# Refining a nanobody against Q9P4D8

The starting design was a 120-residue nanobody seated on a mostly helical surface of its target, the protein with UniProt accession Q9P4D8. All structures and outcomes described here were computed, and none was measured in an experiment.

Target sequence: MDFMKPETVLDLGNIRDALVRMEDTIIFNFIERSQFYASPSVYKVNQFPIPNFDGSFLDWLLSQHERIHSQVRRYDAPDEVPFFPNVLEKTFLPKINYPSVLASYADEINVNKEILKIYTSEIVPGIAAGSGEQEDNLGSCAMADIECLQSLSRRIHFGRFVAEAKFISEGDKIVDLIKKRDVEGIEALITNAEVEKRILDRLLEKGRAYGTDPTLKFTQHIQSKVKPEVIVKIYKDFVIPLTKKVEVDYLLRRLEDEEDDDATQKSGGYVDRFLSSGLY

Starting nanobody: QVQLVESGGGLVQAGGSLRLSCAASGFTFRSYAMAWFRRAPGKEREFVAYIYSSGGRTDYTDSVKGRFTISRDHAKNTVSLQMNSLRPEDTAVYYCAADWGFEETYFDHWGQGTRVTVSA

Modelled complex:
Amino acid sequence: MDFMKPETVLDLGNIRDALVRMEDTIIFNFIERSQFYASPSVYKVNQFPIPNFDGSFLDWLLSQHERIHSQVRRYDAPDEVPFFPNVLEKTFLPKINYPSVLASYADEINVNKEILKIYTSEIVPGIAAGSGEQEDNLGSCAMADIECLQSLSRRIHFGRFVAEAKFISEGDKIVDLIKKRDVEGIEALITNAEVEKRILDRLLEKGRAYGTDPTLKFTQHIQSKVKPEVIVKIYKDFVIPLTKKVEVDYLLRRLEDEEDDDATQKSGGYVDRFLSSGLY
Amino acid sequence: QVQLVESGGGLVQAGGSLRLSCAASGFTFRSYAMAWFRRAPGKEREFVAYIYSSGGRTDYTDSVKGRFTISRDHAKNTVSLQMNSLRPEDTAVYYCAADWGFEETYFDHWGQGTRVTVSA
Repeated sequence: MDFMKPETVLDLGNIRDALVRMEDTIIFNFIERSQFYASPSVYKVNQFPIPNFDGSFLDWLLSQHERIHSQVRRYDAPDEVPFFPNVLEKTFLPKINYPSVLASYADEINVNKEILKIYTSEIVPGIAAGSGEQEDNLGSCAMADIECLQSLSRRIHFGRFVAEAKFISEGDKIVDLIKKRDVEGIEALITNAEVEKRILDRLLEKGRAYGTDPTLKFTQHIQSKVKPEVIVKIYKDFVIPLTKKVEVDYLLRRLEDEEDDDATQKSGGYVDRFLSSGLY
Repeated sequence: QVQLVESGGGLVQAGGSLRLSCAASGFTFRSYAMAWFRRAPGKEREFVAYIYSSGGRTDYTDSVKGRFTISRDHAKNTVSLQMNSLRPEDTAVYYCAADWGFEETYFDHWGQGTRVTVSA
């Protein structure tokens, strides 16, 4: 998938390959985070005397990473969504003009506050090595947390690309539901319980395989730190539902970019322009 | 109403060729990945060939690589399977299927099948 080539972005095969790769990244990041205790002090507001900052150690560290990374164009990429939009700064690199593939409001579809809350309250306790403090590893722990949060954010917000591809494919059905503001109807249209079950079954197999990697004989002691069933539960209870929320929120506003499908000034629907341009 | 209609099956001698065709209607064909499956007598349905919606990416089961070619025509809304160097073990009912699963493969549309018989 190349964001400079719009024809590669909404292709079913490229979207699927990206989602599967993000899944692998999330599993590896959970395994790395599982090396540390829960360390609730990392997430407690004002636990440490950070100059001129109100928040947790994680909040501070993640916000600084995002501020620095924005200066090198990280959050100019269509698939990157910041946790702290207000800390972003101007890039000192030449600006990249990515072709418009998503709706103009795509950057407003942001569930990272909810991801951060769920991560600290539900995910960390489920994957940590133990329920305690590990004060000699706070920085390393928070760095592992950042990798987890950023990979979860990318995977969940990739629902915007999935939603756009679904709109192009089945727009007539979705248009009626959007006009009715039928949230439950849109969610039902985008949901496939058999696909969700197969995703969970794949995660279970991957979690078992990664925990027993035959090339990592020297790391046998870490192979059992994250139970595959915990990874499956995190996807079932949080990743999949939040992805669907992103898809629904994206679709509910999608007609804003069409300038109304019945508008007389429109040169054609997004679907027609996309297909007419030779994009696949 | 979604329809996938296969054609081109029949009786052929070993070493011969057949071209299967699948006509699609009732959905946005160019957005879907397409596949051929087959079911031999007394066996489970098995994967044969796959073609992605764009990019010209294809995949085949090992037993048909180099002999079978999947292709698609967006203007005609058809997917085809060119079967060369046919063998008796290729005898099966061949099914066309459409895949729109983003997070996992999901064949939500299936044809009725066309019978291919390869005689020794």

Numbering runs sequentially along each chain, without an antibody scheme. Of the nanobody's three binding loops, CDR3 made most of the contacts. Its W100 and F102 lay against target L12, A165 and K166, while D99, E103 and E104 formed salt bridges with target arginines. CDR2 met the target between D11 and D17, and CDR1 reached target S169.

## 1. S53W and A98K

S53, in CDR2, hydrogen-bonded to target D11, while A98, in CDR3, had no lasting contact. The candidate was predicted to bind about as tightly as the start, which remained the working design.

W53 rested against target L10, D11, L12 and L275 and bonded to the L10 backbone, while K98 found no partner. Binder positions 53 and 54 both lost their hydrogen bonds to target D11, so the added packing may only have offset those losses.

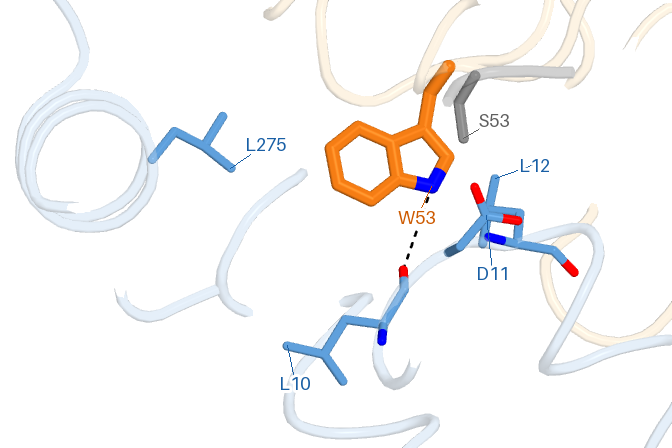
S53W beside target L10, D11, L12 and L275, with the old side chain gray, the new one orange and target residues blue. In every panel, a dashed line is a polar contact in that particular model; a bond that most other predictions lack is treated as absent in the text.

## 2. F27R, D59E and A98K

F27 in CDR1, D59 in CDR2 and A98 all lacked stable contact with the target. This candidate was predicted to bind more weakly and was set aside.

It could not be placed reliably on the target. Phenylalanine at position 27 often supports the fold of CDR1, which arginine might disturb, but no edit was tested alone.

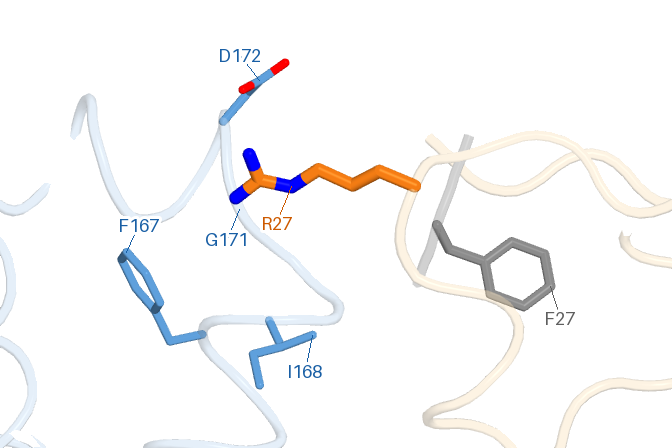
F27R near target F167, I168, G171 and D172, with the old binder overlaid on the new pose.

## 3. A33G and A98K

A33, in CDR1, only grazed target L12, and A98 had no target partner. With both replaced, the nanobody was predicted to bind more tightly and became the working design.

Neither new residue engaged the target. Elsewhere, binder W100 gained a backbone hydrogen bond to target K166 and contact with N192. Binder S31 replaced T28 against target S169, and binder Y50 lost its bond to target R16. The benefit was probably indirect, through a shift in how the loops sat.

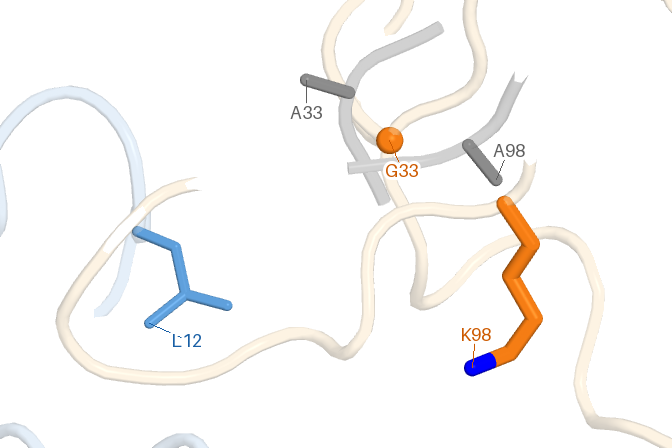
A33G and A98K, with target L12.

## 4. G33A and F102Y

G33 had no target partner. F102, in CDR3, nestled against target V162, K166, I190 and E247, with its backbone bonded to target R16. Predicted binding was weaker, so neither edit was kept.

Y102 retained the backbone bond but lay against target L12, A165 and K166 and hydrogen-bonded to S169. Binder W100 lost its bond to target K166. The added hydroxyl may suit this partly nonpolar site poorly, although G33A could have contributed.

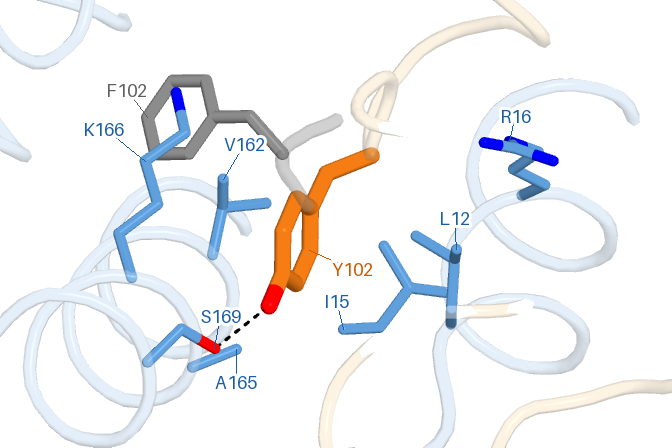
F102Y among target L12, I15, R16, V162, A165, K166 and S169.

## 5. G33A, D59E and H109Y

None of G33, D59 or H109, at the end of CDR3, held on to the target. The candidate was predicted to bind about as tightly as the working design, which stayed in place.

The replacements made no lasting contacts either, consistent with tolerant positions outside the interface.

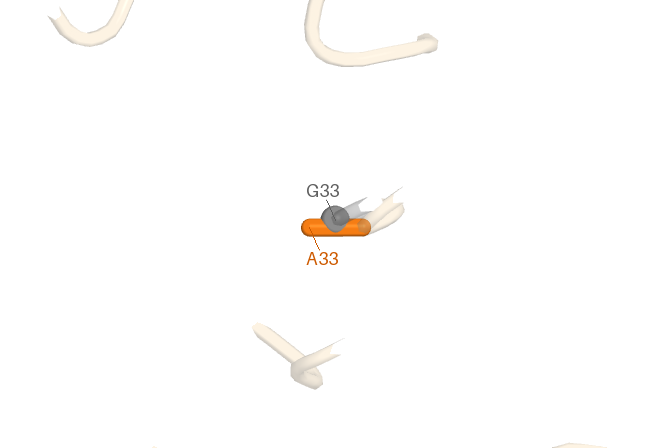
G33A, with no target residue close enough to draw.

## 6. G33A, G56S and D59E

Like G33 and D59, the CDR2 residue G56 had no regular target partner. This combination was predicted to bind more tightly. It became the working design, now carrying G56S, D59E and A98K, with alanine restored at 33.

A33 brushed target L12, while S56 and E59 stayed out of contact. Binder Y50 and G101 regained hydrogen bonds to target R16, and binder Y52 met target L12, though binder W100 and F102 lost some contacts. A firmer hold around target R16 may have helped, but the same bonds returned in candidate 4, so they cannot be the whole explanation.

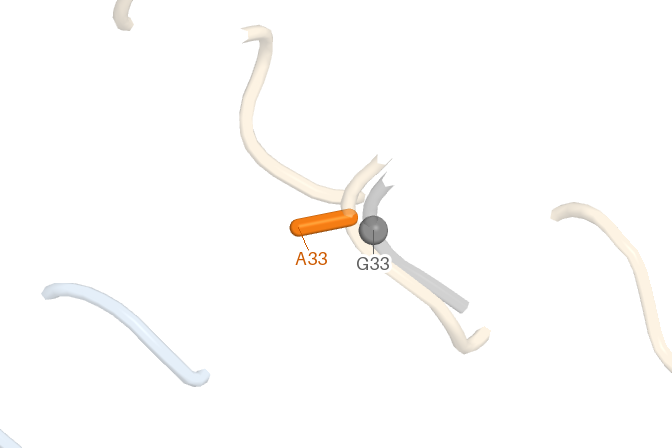
The G33A site, with no target residue within drawing distance.

## 7. R57H

R57, in CDR2, formed a salt bridge with target D17. With histidine there, the nanobody was predicted to bind far more weakly, and arginine was retained.

No dependable bound arrangement emerged. Histidine is shorter than arginine and mostly uncharged at neutral pH, so losing the salt bridge is the likely cause.

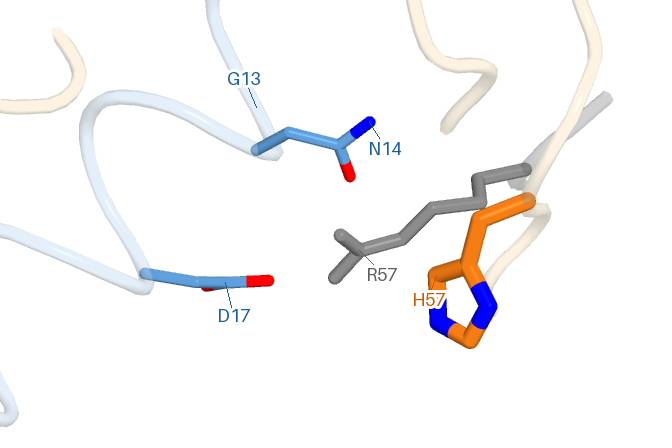
R57H near target G13, N14 and D17.

## 8. S56G and E104D

S56 had no target partner, whereas E104, in CDR3, leaned on target R198 and formed a salt bridge with R202. Predicted binding was essentially unchanged, and the working design stood.

D104 kept both interactions, suggesting that the shorter acid still reached far enough. Binder R30 picked up target G278 and L279, while binder Y32 and Y52 lost contact with target S169 and L12, respectively.

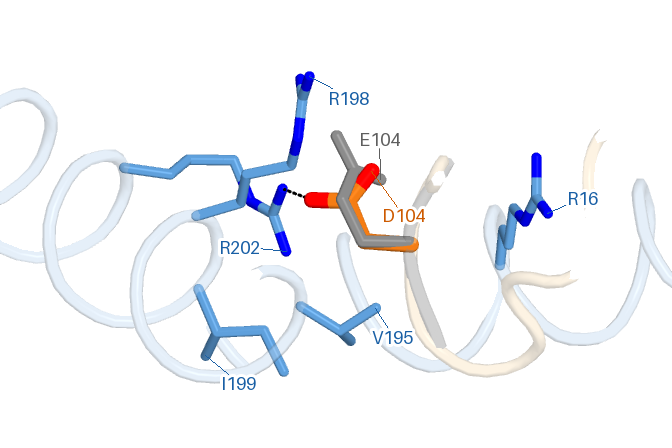
E104D with target R16, V195, R198, I199 and R202.

## 9. T28K

T28, in CDR1, made only glancing contact with target S169. The candidate was predicted to bind about as tightly as the working design and was not adopted.

The longer lysine lay against target S169 and hydrogen-bonded to the backbone of I168. Binder Y52 came away from target L12, perhaps cancelling a small gain.

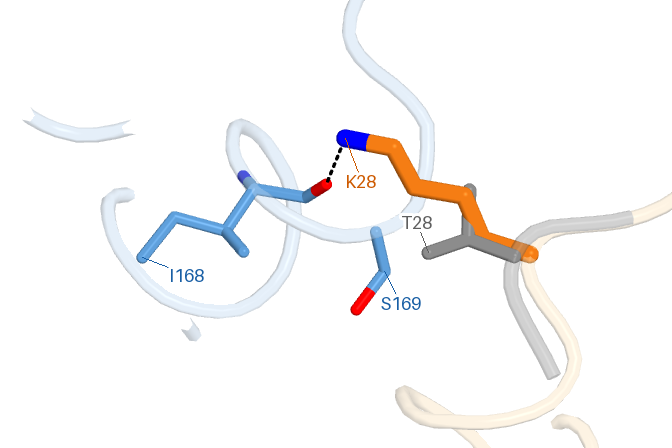
T28K beside target I168 and S169.

## 10. E104D

Here E104, which touched target R198 and paired with R202, was edited alone. Modelled binding stayed about level, so the working design was unchanged.

D104 formed salt bridges with both arginines and a backbone bond to target R16, and binder R30 reached target Q265 and K266. However, binder T105 lost its bond to target R16, and binder Y32 and Y52 lost packing. These gains and losses plausibly balanced.

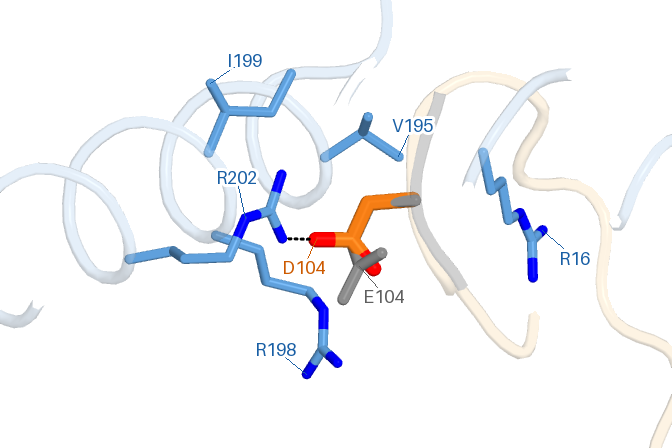
E104D amid target R16, V195, R198, I199 and R202.

## 11. T28K and E104D

T28 skimmed target S169, and E104 engaged target R198 and R202. With both edited, the nanobody was predicted to bind more tightly, and the pair entered the working design.

K28 rested on target S169, while D104 lay against target R198 and formed salt bridges with it and R202. Neither edit had helped alone. Together they cost no contacts elsewhere, which may explain the difference and shows why neutral edits can be worth combining.

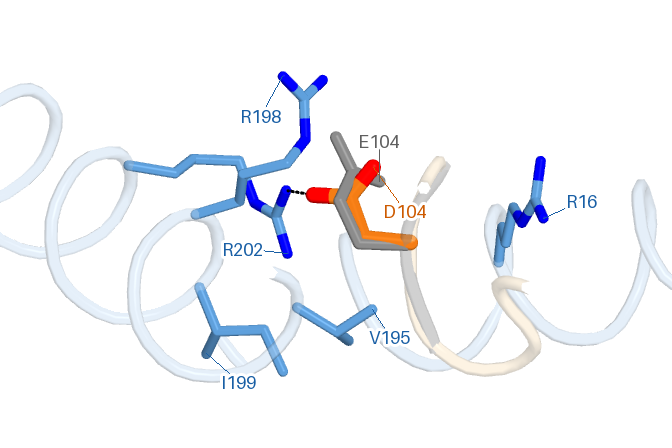
E104D in the paired candidate, with target R16, V195, R198, I199 and R202.

## 12. R57H and E103L

R57 paired with target D17. E103, in CDR3, touched target L19 and V162 and formed a salt bridge with K166, but sat near the like-charged target E247. The candidate was predicted to bind far more weakly and was dropped.

H57 scarcely reached target N14, and L103 lay against target V162 and I199. Both salt bridges vanished, as did the links from binder D99 and Y50 to target R16. Any relief from repulsion was apparently outweighed. Since R57H alone had been very damaging, the leucine's own effect remained unclear.

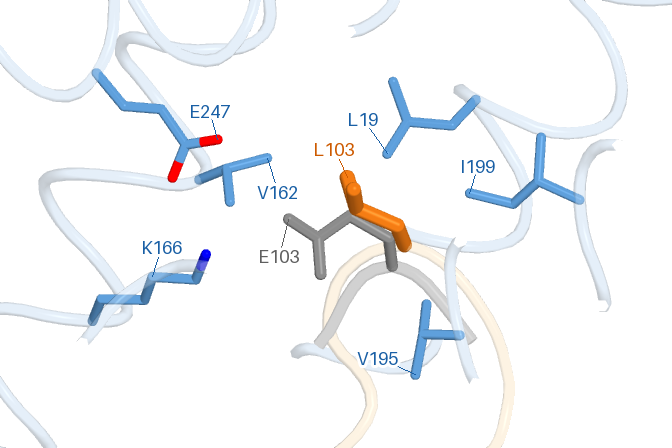
E103L among target L19, V162, K166, V195, I199 and E247.

## 13. W100I

W100, in CDR3, lay against target N192. The isoleucine candidate was predicted to bind far more weakly, so tryptophan stayed.

Its position on the target was too uncertain to assign contacts. Tryptophan's modest contact hardly explains so large a loss, but its broad ring may have braced CDR3 in a way that a smaller, branched side chain could not.

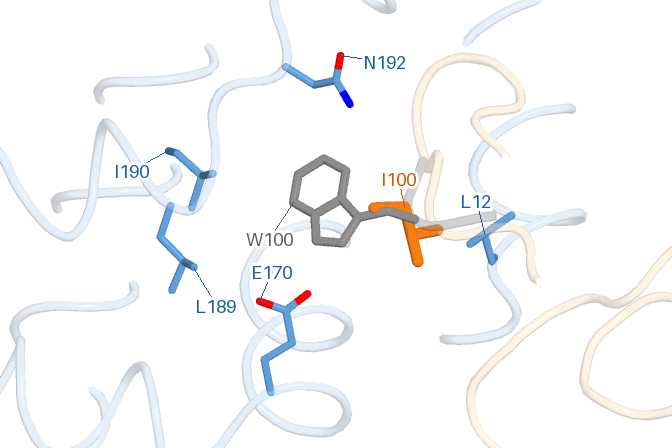
W100I near target L12, E170, L189, I190 and N192.

## 14. A33G and S56G

Neither A33 nor S56 touched the target consistently in the working design. Predicted binding was about the same with glycines, and they were not carried forward.

The glycines also stayed out of contact. Binder S54 gained a hydrogen bond to target D11 as binder S31 lost one to target S169, possibly an even trade.

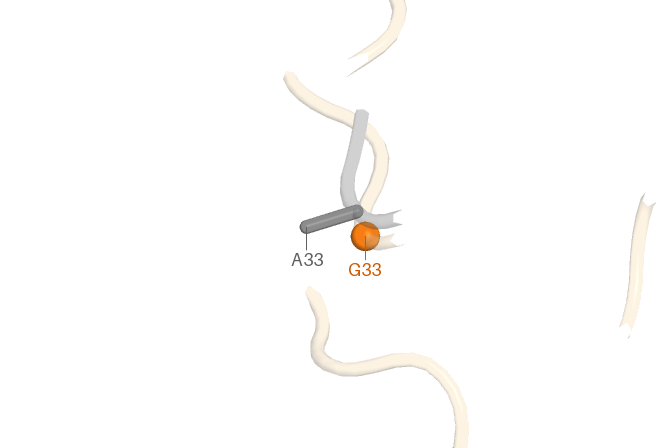
A33G, with no target residue near enough to show.

## The resulting design

Candidate 11 was the best overall, carrying T28K, G56S, D59E, A98K and E104D. It was predicted to bind far more tightly than the start, with moderate confidence in the modelled interface.

Final nanobody: QVQLVESGGGLVQAGGSLRLSCAASGFKFRSYAMAWFRRAPGKEREFVAYIYSSGSRTEYTDSVKGRFTISRDHAKNTVSLQMNSLRPEDTAVYYCAKDWGFEDTYFDHWGQGTRVTVSA

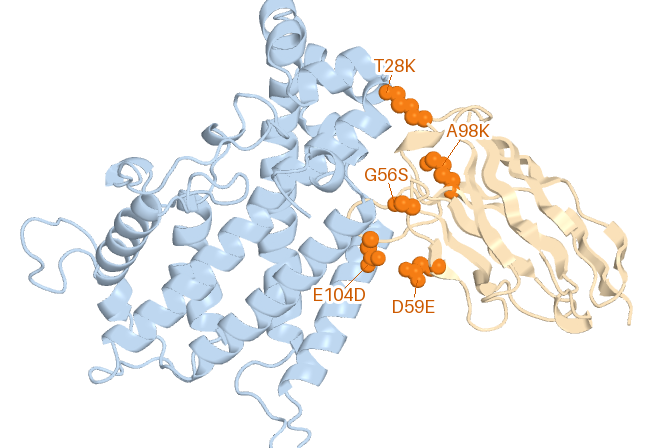
The whole final complex, with the target pale blue, the binder pale orange and side chains that differ from the start as orange spheres.

## What this target wants from a binder

The predictions favor complementary charges: a long, positive side chain at binder position 57 for target D17, and acids at binder 99, 103 and 104 for target R16, K166 and the R198/R202 pair, respectively. Either acid served at 104, with aspartate favored when lysine at binder 28 lay against target S169. Target R16 also drew hydrogen bonds from binder Y50, T105 and the CDR3 backbone.

They also favor aromatic bulk in CDR3, with tryptophan at 100 and, less certainly, phenylalanine at 102 against target L12, A165 and K166. Binder positions 33, 56, 59 and 98 made little direct contact and improved predicted binding only in combinations.

The clearest edits to avoid are histidine at 57 and isoleucine at 100. F27R, F102Y and E103L warrant caution too, though each appeared only alongside other edits in a candidate predicted to bind more weakly.